# Nanobody replacements against a Fusarium Cyanovirin-N domain-containing protein

The target was a Cyanovirin-N domain-containing protein from Fusarium.

Target sequence: MLSKTFFMTLLALGVSAAPLDAEVQKDNLDKRCDWNDLHGQISCGYFSVIMSFDDIKVRGDGWSEKFKIDCSREWSSLSIPRLPWTIEFHPGNACDGTNYDNMWIKYADTTLDIPSDTRCGAVGKNNVLRRCIIADKK

Starting nanobody, numbered sequentially along the chain: QVQLVESGGGLVQPGGSLRLSCAASGFTFSDRAMIWVRQAPGKGPEWIAYIYRTGRTYRDDSTKGRFTISRDNAKNTLYLQMTSLKPEDTALYYCARPSVDAEGGEYRGPGTQVTVSS

Predicted complex (target, then binder):
Amino acid sequence: MLSKTFFMTLLALGVSAAPLDAEVQKDNLDKRCDWNDLHGQISCGYFSVIMSFDDIKVRGDGWSEKFKIDCSREWSSLSIPRLPWTIEFHPGNACDGTNYDNMWIKYADTTLDIPSDTRCGAVGKNNVLRRCIIADKK
Amino acid sequence: QVQLVESGGGLVQPGGSLRLSCAASGFTFSDRAMIWVRQAPGKGPEWIAYIYRTGRTYRDDSTKGRFTISRDNAKNTLYLQMTSLKPEDTALYYCARPSVDAEGGEYRGPGTQVTVSS
């Protein structure tokens, strides 16, 4: 497994740690996107995927779905009724608890390598979680 | 409600040993990865050891085999066995459960103080 340096050096890709479940002020969601507001980005044609070592939360405007990471498979298809395509999730080395190598997502024409994609970053205390922000392609 | 409560800290001489425990409740302990973190005065938190739900463990190289994480799923308890303690190991030690549901990304206990001094 990677050392504590693994957690700390991955901070270079980090987004400011904002609570994923923070309440949204809904009165701003009808008019325009705020690219710096997580909830605004969600309401403006984006969704977020946050991952721990054990579970995944997918969150959009007014909804969320949670999945356990299934390590009996090389990859999982995450079906979310409010999205037009399924999410193809590849846990990679997370199933061994070693690192984030080979962890990636495919959604429609978008592919994100979780440890390196600029749409993804480390979040949470101790930076053990990953969060990606993805266009919903509706 | 998730609760994590650490115990087993205290004052110990250099070269000594301690076993820390973390009692878990409010969730299915056997389904979750757990970590030990320490925070020394004036420093940021420092991840020490990780144990995956399968029992596979990972340790920070700076402890160089002196610290061993383990779990007893039947007792809902996480352990940290510490040996060959040095003054540099003086810190507040806490256990945590990383989670997509937790504010801040983890549930943690209040910690147990370990002080290594002659």
């Amino acid at each position: 497994m990677l050392s504590k340096t693994f957690f700390m050096t991955l901070l270079a890709l980090g987004v400011s740690a904002a609570p994923l479940d923070a309440e949204v002020q809904k009165d701003n969601l009808d008019k325009r996107c705020d690219w710096n507001d997580l909830h605004g980005q969600i309401s403006c044609g984006y969704f977020s995927v946050i991952m721990s070592f054990d579970d995944i939360k997918v969150r959009g405007d007014g909804w969320s779905e949670k999945f356990k990471i299934d390590c009996s498979r090389e990859w999982s298809s995450l079906s979310i009724p409010r999205l037009p395509w399924t999410i193809e999730f590849h846990p990679g080395n997370a199933c061994d608890g070693t690192n984030y190598d080979n962890m990636w997502i495919k959604y429609a024409d978008t592919t994100l390598d979780i440890p390196s994609d600029t749409r993804c970053g480390a979040v949470g205390k101790n930076n053990v979680l990953r969060r990606c922000i993805i266009a919903d392609k509706k | 409600q998730v609760q994590l409560v650490e115990s087993g800290g205290g004052l110990v001489q250099p070269g000594g040993s301690l076993r820390l425990s973390c009692a878990a409740s409010g969730f299915t302990f056997s389904d979750r990865a757990m970590i030990w973190v320490r925070q020394a005065p004036g420093k940021g938190p420092e991840w020490i050891a990780y144990i995956y739900r399968t029992g596979r463990t990972y340790r920070d190289d700076s402890t160089k085999g002196r610290f061993t994480i383990s779990r007893d799923n039947a007792k809902n308890t996480l352990y940290l066995q510490m040996t060959s303690l040095k003054p540099e190991d003086t810190a507040l030690y806490y256990c945590a459960r990383p989670s997509v549901d937790a504010e801040g990304g983890e549930y943690r206990g209040p910690g147990t103080q370990v002080t290594v001094s002659s």

Every structure and binding outcome described here was computed, and none was measured.

1. The Y58H, S99D mutant was predicted to be better able to bind the target than the starting design. In CDR2, Y58 had rested against target M1 and T98, whereas H58 only grazed target L2, G97 and T98. In CDR3, S99 had lightly touched target D55 and L129, and D99 put a like charge beside D55. Neither change looked helpful locally, but binder R32 gained a salt bridge to target D54, which may explain the improvement. The double mutant became the incumbent, the best design so far.

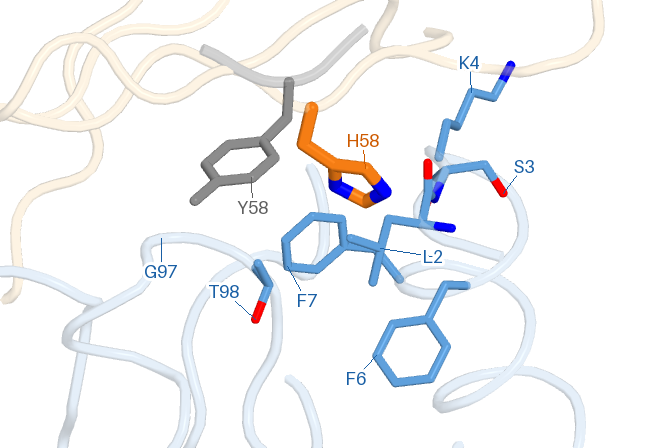
Y58H near target L2, G97 and T98, with the old side chain in gray, the new one in orange and target residues in blue. Each close-up shows one of several predicted models, with close polar atoms joined by dashes; the text goes by what most predictions agree on, which may be fewer bonds.

2. The CDR2 replacement Y52D was predicted to weaken binding greatly. Y52 had lain against target F53, C95, D96 and G97 and hydrogen-bonded to the backbone of target A94. The mutant could not be placed reliably on the target, so its contacts were unknown, but an aspartate here may have been repelled by target D96. The incumbent stood.

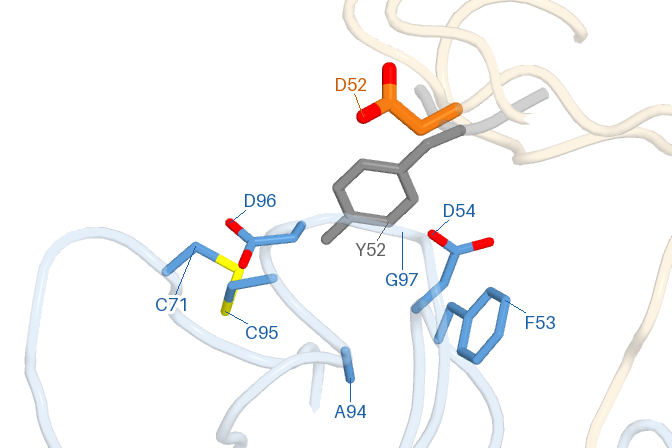
Y52D beside target F53, A94, C95, D96 and G97.

3. D99Q left the nanobody a much weaker binder in the prediction, with no dependable binding position, and was dropped. Glutamine removed the like charge near target D55, which ought to have helped, so the contacts did not explain this result.

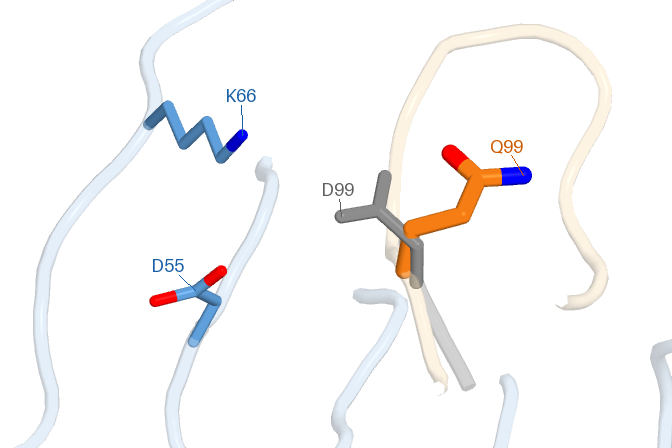
D99Q with target D55 and K66.

4. Swapping in R32E and I35V was expected to leave a far weaker binder. In CDR1, R32 had formed salt bridges with target D54 and D55, while I35 only brushed target N126. No credible complex emerged, and both replacements were discarded. A glutamate facing two aspartates was the likelier cause, although the two changes were not separated.

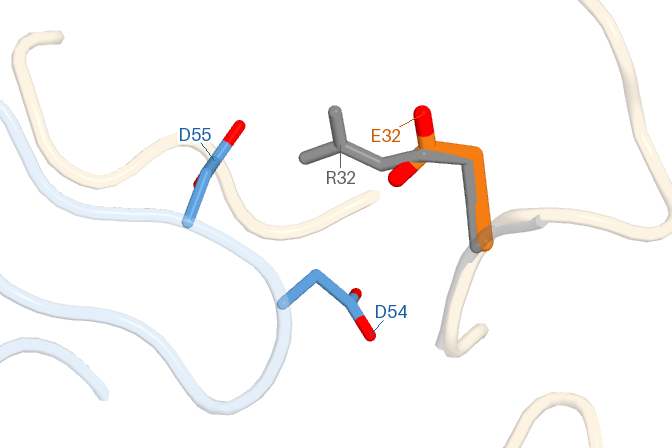
R32E near target D54 and D55, with the mutant laid onto the earlier design's pose.

5. The R32Y, H58Y mutant was predicted to be much less able to bind, and was set aside without a settled position on the target. Tyrosine could not reproduce the salt bridges from R32 to target D54 and D55. Because H58Y merely restored the starting residue at a lightly touching site, suspicion fell mainly on the lost arginine.

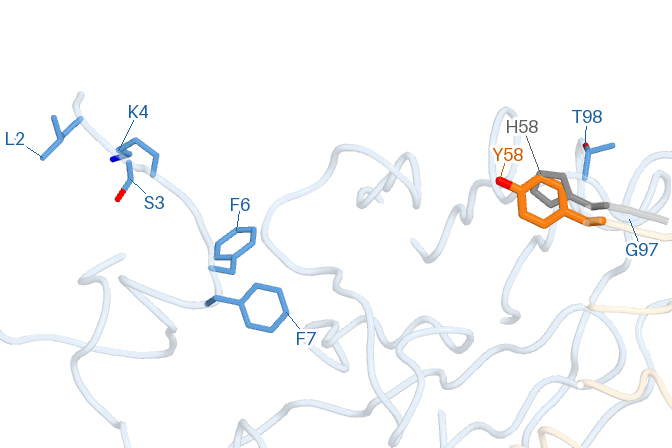
H58Y near target L2, K4, G97 and T98.

6. The CDR2 replacement H58V left predicted binding about as it was. Valine kept the faint contacts with target G97 and T98 and lost the one with L2, while binder R56 came to rest on target T98. This suggested that the histidine ring itself contributed little. With no clear gain, the incumbent kept H58.

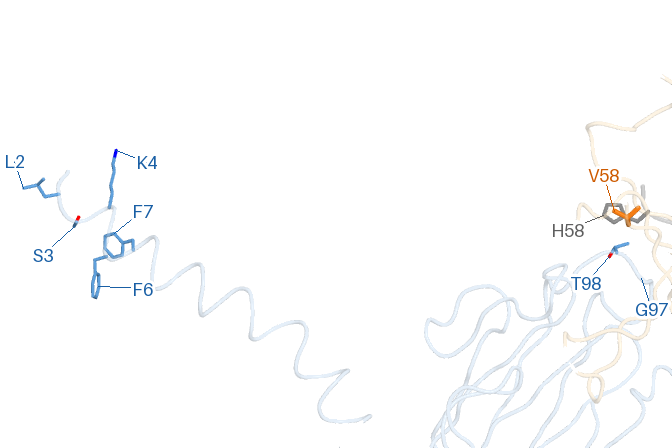
H58V with target L2, G97 and T98.

7. R32K left the nanobody a far weaker binder as modelled, with no trustworthy placement, and R32 was retained. Lysine preserved the positive charge, so charge alone appeared insufficient. Arginine's broad guanidinium group reaches farther and donates hydrogen bonds in several directions, which probably allowed it to engage target D54 and D55 together.

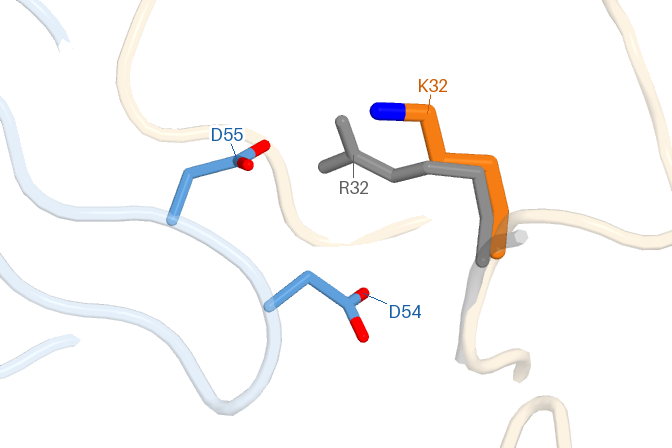
R32K beside target D54 and D55.

8. Swapping in H58L and E106G was expected to give a much weaker binder, and neither was kept. H58 had only skimmed the target, whereas E106 in CDR3 had hydrogen-bonded to target N126. The new contacts could not be established. Since position 58 had tolerated valine, the likelier culprit was glycine, which lacks a hydrogen-bonding side chain and can loosen a loop.

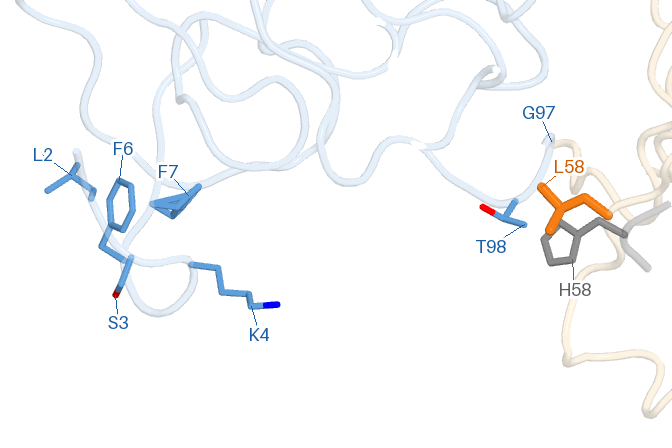
H58L near target L2, G97 and T98.

9. The H58N, V100Y mutant was computed to be far less able to bind, and yielded no convincing complex. Unlike the peripheral H58, V100 in CDR3 had nestled among target I50, M51, S52, D55, K57 and K66. A tyrosine ring may have been too large for that site, although the asparagine could have contributed. The incumbent was unchanged.

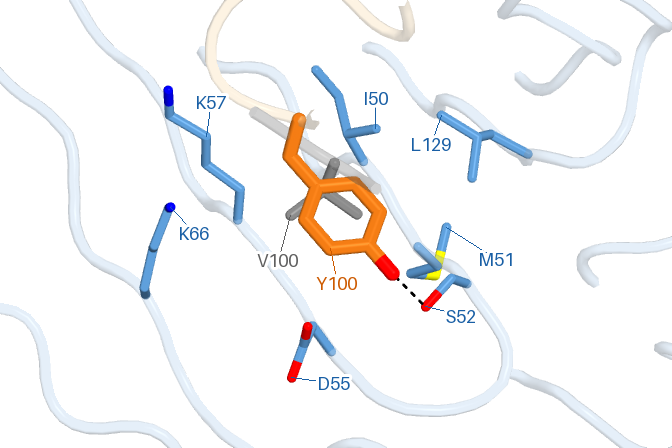
V100Y among target I50, M51, S52, D55, K57 and K66.

10. The CDR2 replacement Y50R was predicted to strengthen binding. Y50 had leaned on target F53. Arginine preserved that contact and added hydrogen bonds to the backbone of target G97 and T98. Its long side chain apparently served two purposes, offering a surface to the aromatic ring and donors to the loop's carbonyl oxygens. This mutant became the incumbent.

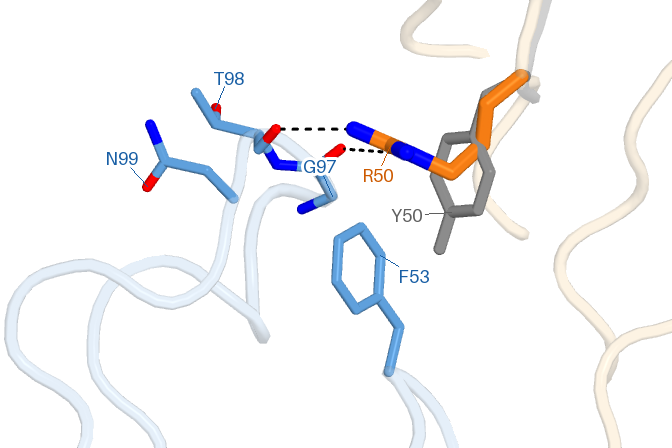
Y50R with target F53, G97, T98 and N99.

11. V100Y with G104W left the nanobody a much weaker predicted binder, with no reliable placement, and the pair was rejected. V100 had fitted against target I50, M51, S52, D55, I56 and K57, and G104 had shared a backbone hydrogen bond with target K125. Two large rings may have kept CDR3 from seating. Tyrosine at 100 had now fared badly with two different partners, which pointed toward it without isolating it.

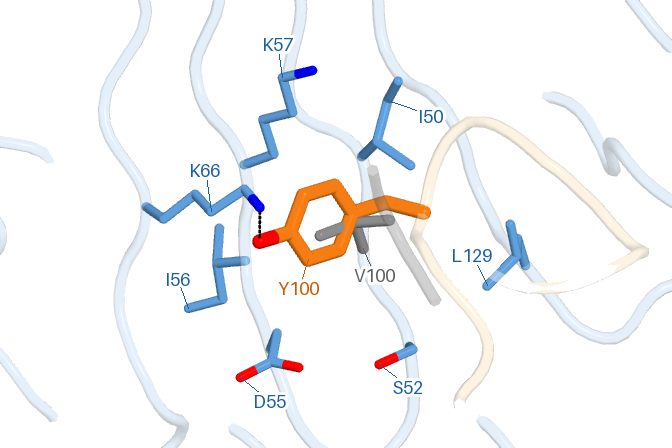
V100Y near target I50, S52, D55, I56 and K57.

12. Swapping in R53V and G105L was expected to leave a far weaker binder, so the incumbent remained. R53 in CDR2 had made a salt bridge with target D54, and G105 in CDR3 had just reached target G124 and L129. The mutant's position was uncertain. Valine could not supply the salt bridge and leucine may have crowded the loop, so either could have been responsible.

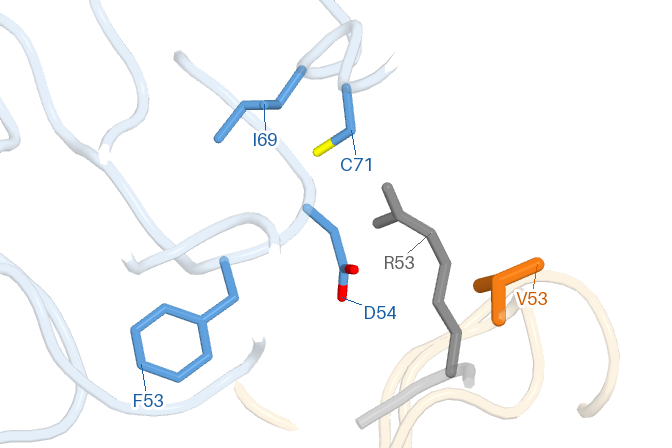
R53V beside target F53, D54, I69 and C71.

13. The R50T, V100E mutant was predicted to be much less able to bind, gave no dependable complex and was discarded. Threonine was probably too short to reach the backbone of target G97 and T98 as R50 had. Glutamate at 100 would also have brought a negative charge into valine's close-packed site, next to target D55.

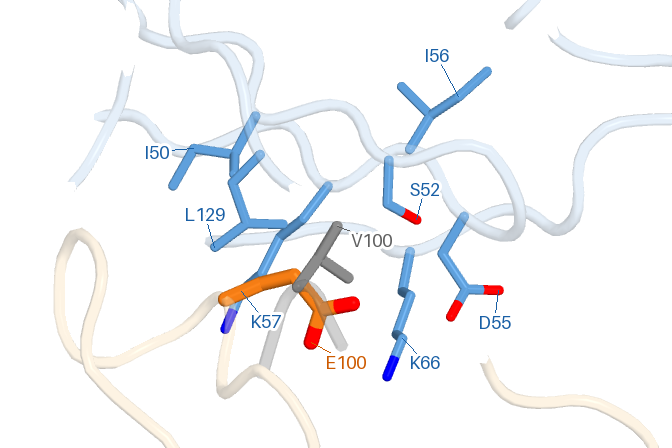
V100E among target I50, S52, D55, I56 and K57.

14. The CDR3 replacements V100M and G104Y sharply weakened predicted binding and were not carried forward. No placement was secure enough to reveal new contacts. Methionine, though hydrophobic, may have been too long for the space valine filled, or tyrosine may have disturbed the backbone hydrogen bond from position 104 to target K125.

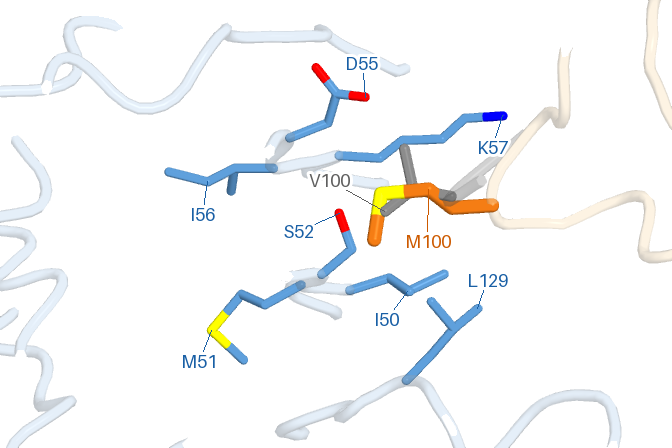
V100M with target I50, M51, S52, D55, I56 and K57.

15. A33S with R50Y left the nanobody a roughly equally good binder in the prediction. In CDR1, serine kept alanine's backbone hydrogen bond to target D54 and added one from its side chain. Y50 still met target F53 but lacked arginine's bonds to target G97 and T98. Elsewhere, binder R53 gained a hydrogen bond to the target F53 backbone, binder R56 settled against target T98, and binder V100 lost its packing with target S52. Gains and losses plausibly cancelled, and the incumbent was retained.

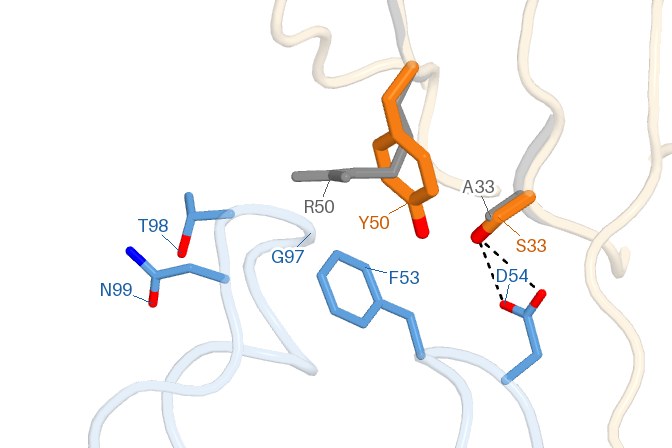
R50Y and A33S near target F53, D54, G97 and T98.

16. Swapping in Y52G and G104D was expected to leave a stronger binder, and this mutant became the incumbent. Glycine gave up tyrosine's broad packing and its hydrogen bond to target A94, only grazing target D96 and G97. Binder R56, however, exchanged a bond to the backbone of target D96 for a salt bridge with that residue, and binder A33 closed against target F53, perhaps because removing the ring made room. D104 kept the backbone bond to target K125 and now also lay against this oppositely charged residue. Binder R108 came near the like charge of target K125, while binder R32 was no longer close to target K66. Neither replacement could be credited alone.

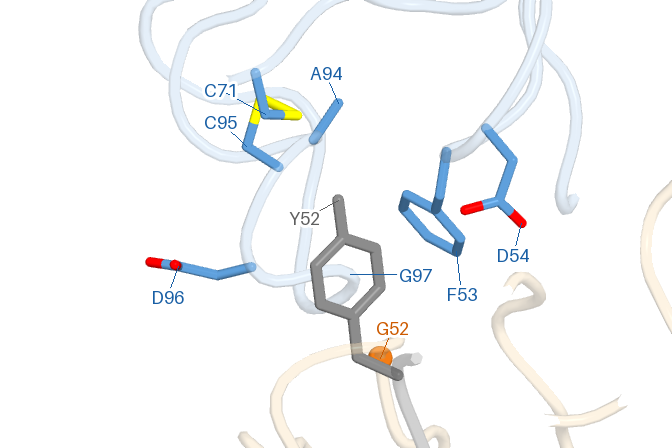
Y52G beside target F53, A94, C95, D96 and G97.

17. The G52D, V100N mutant was predicted to be far less able to bind, lacked a credible placement and was dropped. Where glycine had brushed target D96 and G97, aspartate again risked charge repulsion. Asparagine meanwhile put a polar amide where valine had packed against target I50, M51 and I56. Either or both may have done the damage.

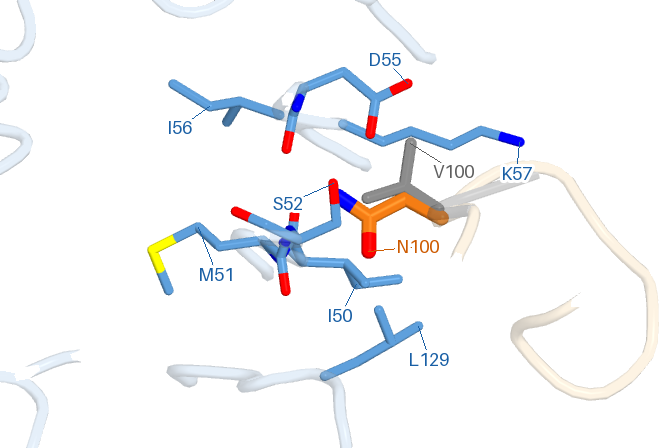
V100N near target I50, M51, D55 and I56, with the mutant laid onto the earlier design's pose.

18. R50Y in CDR2 and D104N in CDR3 were computed to weaken binding greatly, and the incumbent stood. Y50 lay against target F53 and T98 but lacked arginine's hydrogen bond to the T98 backbone. N104 kept the backbone bond to target K125 but lost the packing and the complementary charge. Both losses may have mattered, although they seemed modest for so large a decline.

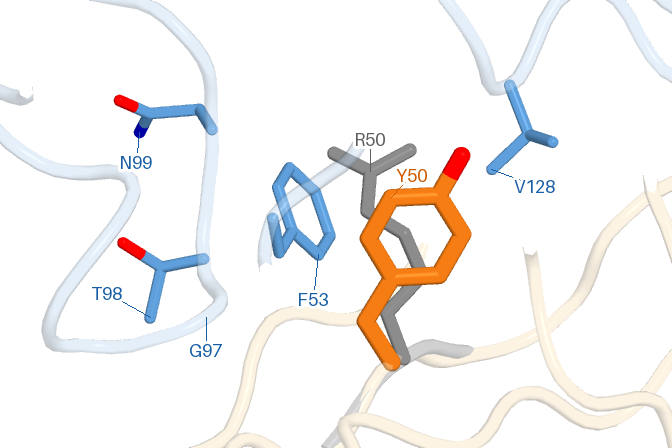
R50Y with target F53, G97, T98, N99 and V128.

The best design overall was mutant 16, which carried Y50R, Y52G, Y58H, S99D and G104D. It was predicted to bind far better than the starting nanobody, and its interface was modelled with confidence.

Final sequence: QVQLVESGGGLVQPGGSLRLSCAASGFTFSDRAMIWVRQAPGKGPEWIARIGRTGRTHRDDSTKGRFTISRDNAKNTLYLQMTSLKPEDTALYYCARPDVDAEDGEYRGPGTQVTVSS

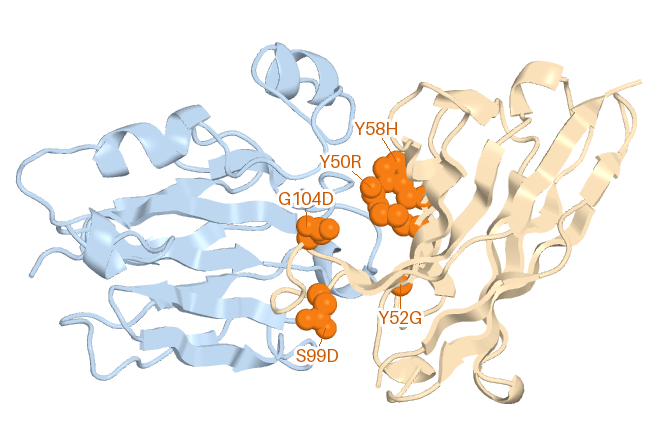
The whole final complex, with the target in pale blue, the binder in pale orange and side chains that differ from the start as orange spheres.

For this target, the predictions favored arginines facing the acidic residues: binder R32 against target D54 and D55, R53 against target D54, and R56 against target D96. They also favored arginine at binder position 50, where it joined A33 against target F53 and hydrogen-bonded to the target T98 backbone, although tyrosine did about as well when accompanied by A33S.

In CDR3, the favored arrangement was a compact, hydrophobic V100 against the target strands around I50 and I56, with acidic residues nearby. Binder D101 paired with target K57 and K66, D104 lay against target K125, and E106 hydrogen-bonded to target N126. The benefit of D104 was seen only together with glycine at binder position 52, while position 58 accepted histidine or valine.

The predictions argued most directly against lysine at binder position 32, aspartate at 52 and glutamine at 99, each of which was tested alone. Larger, polar or charged side chains at 100, aromatic rings at 104, and removal of R53 or E106 also appeared worth avoiding, though that evidence came entirely from double mutants.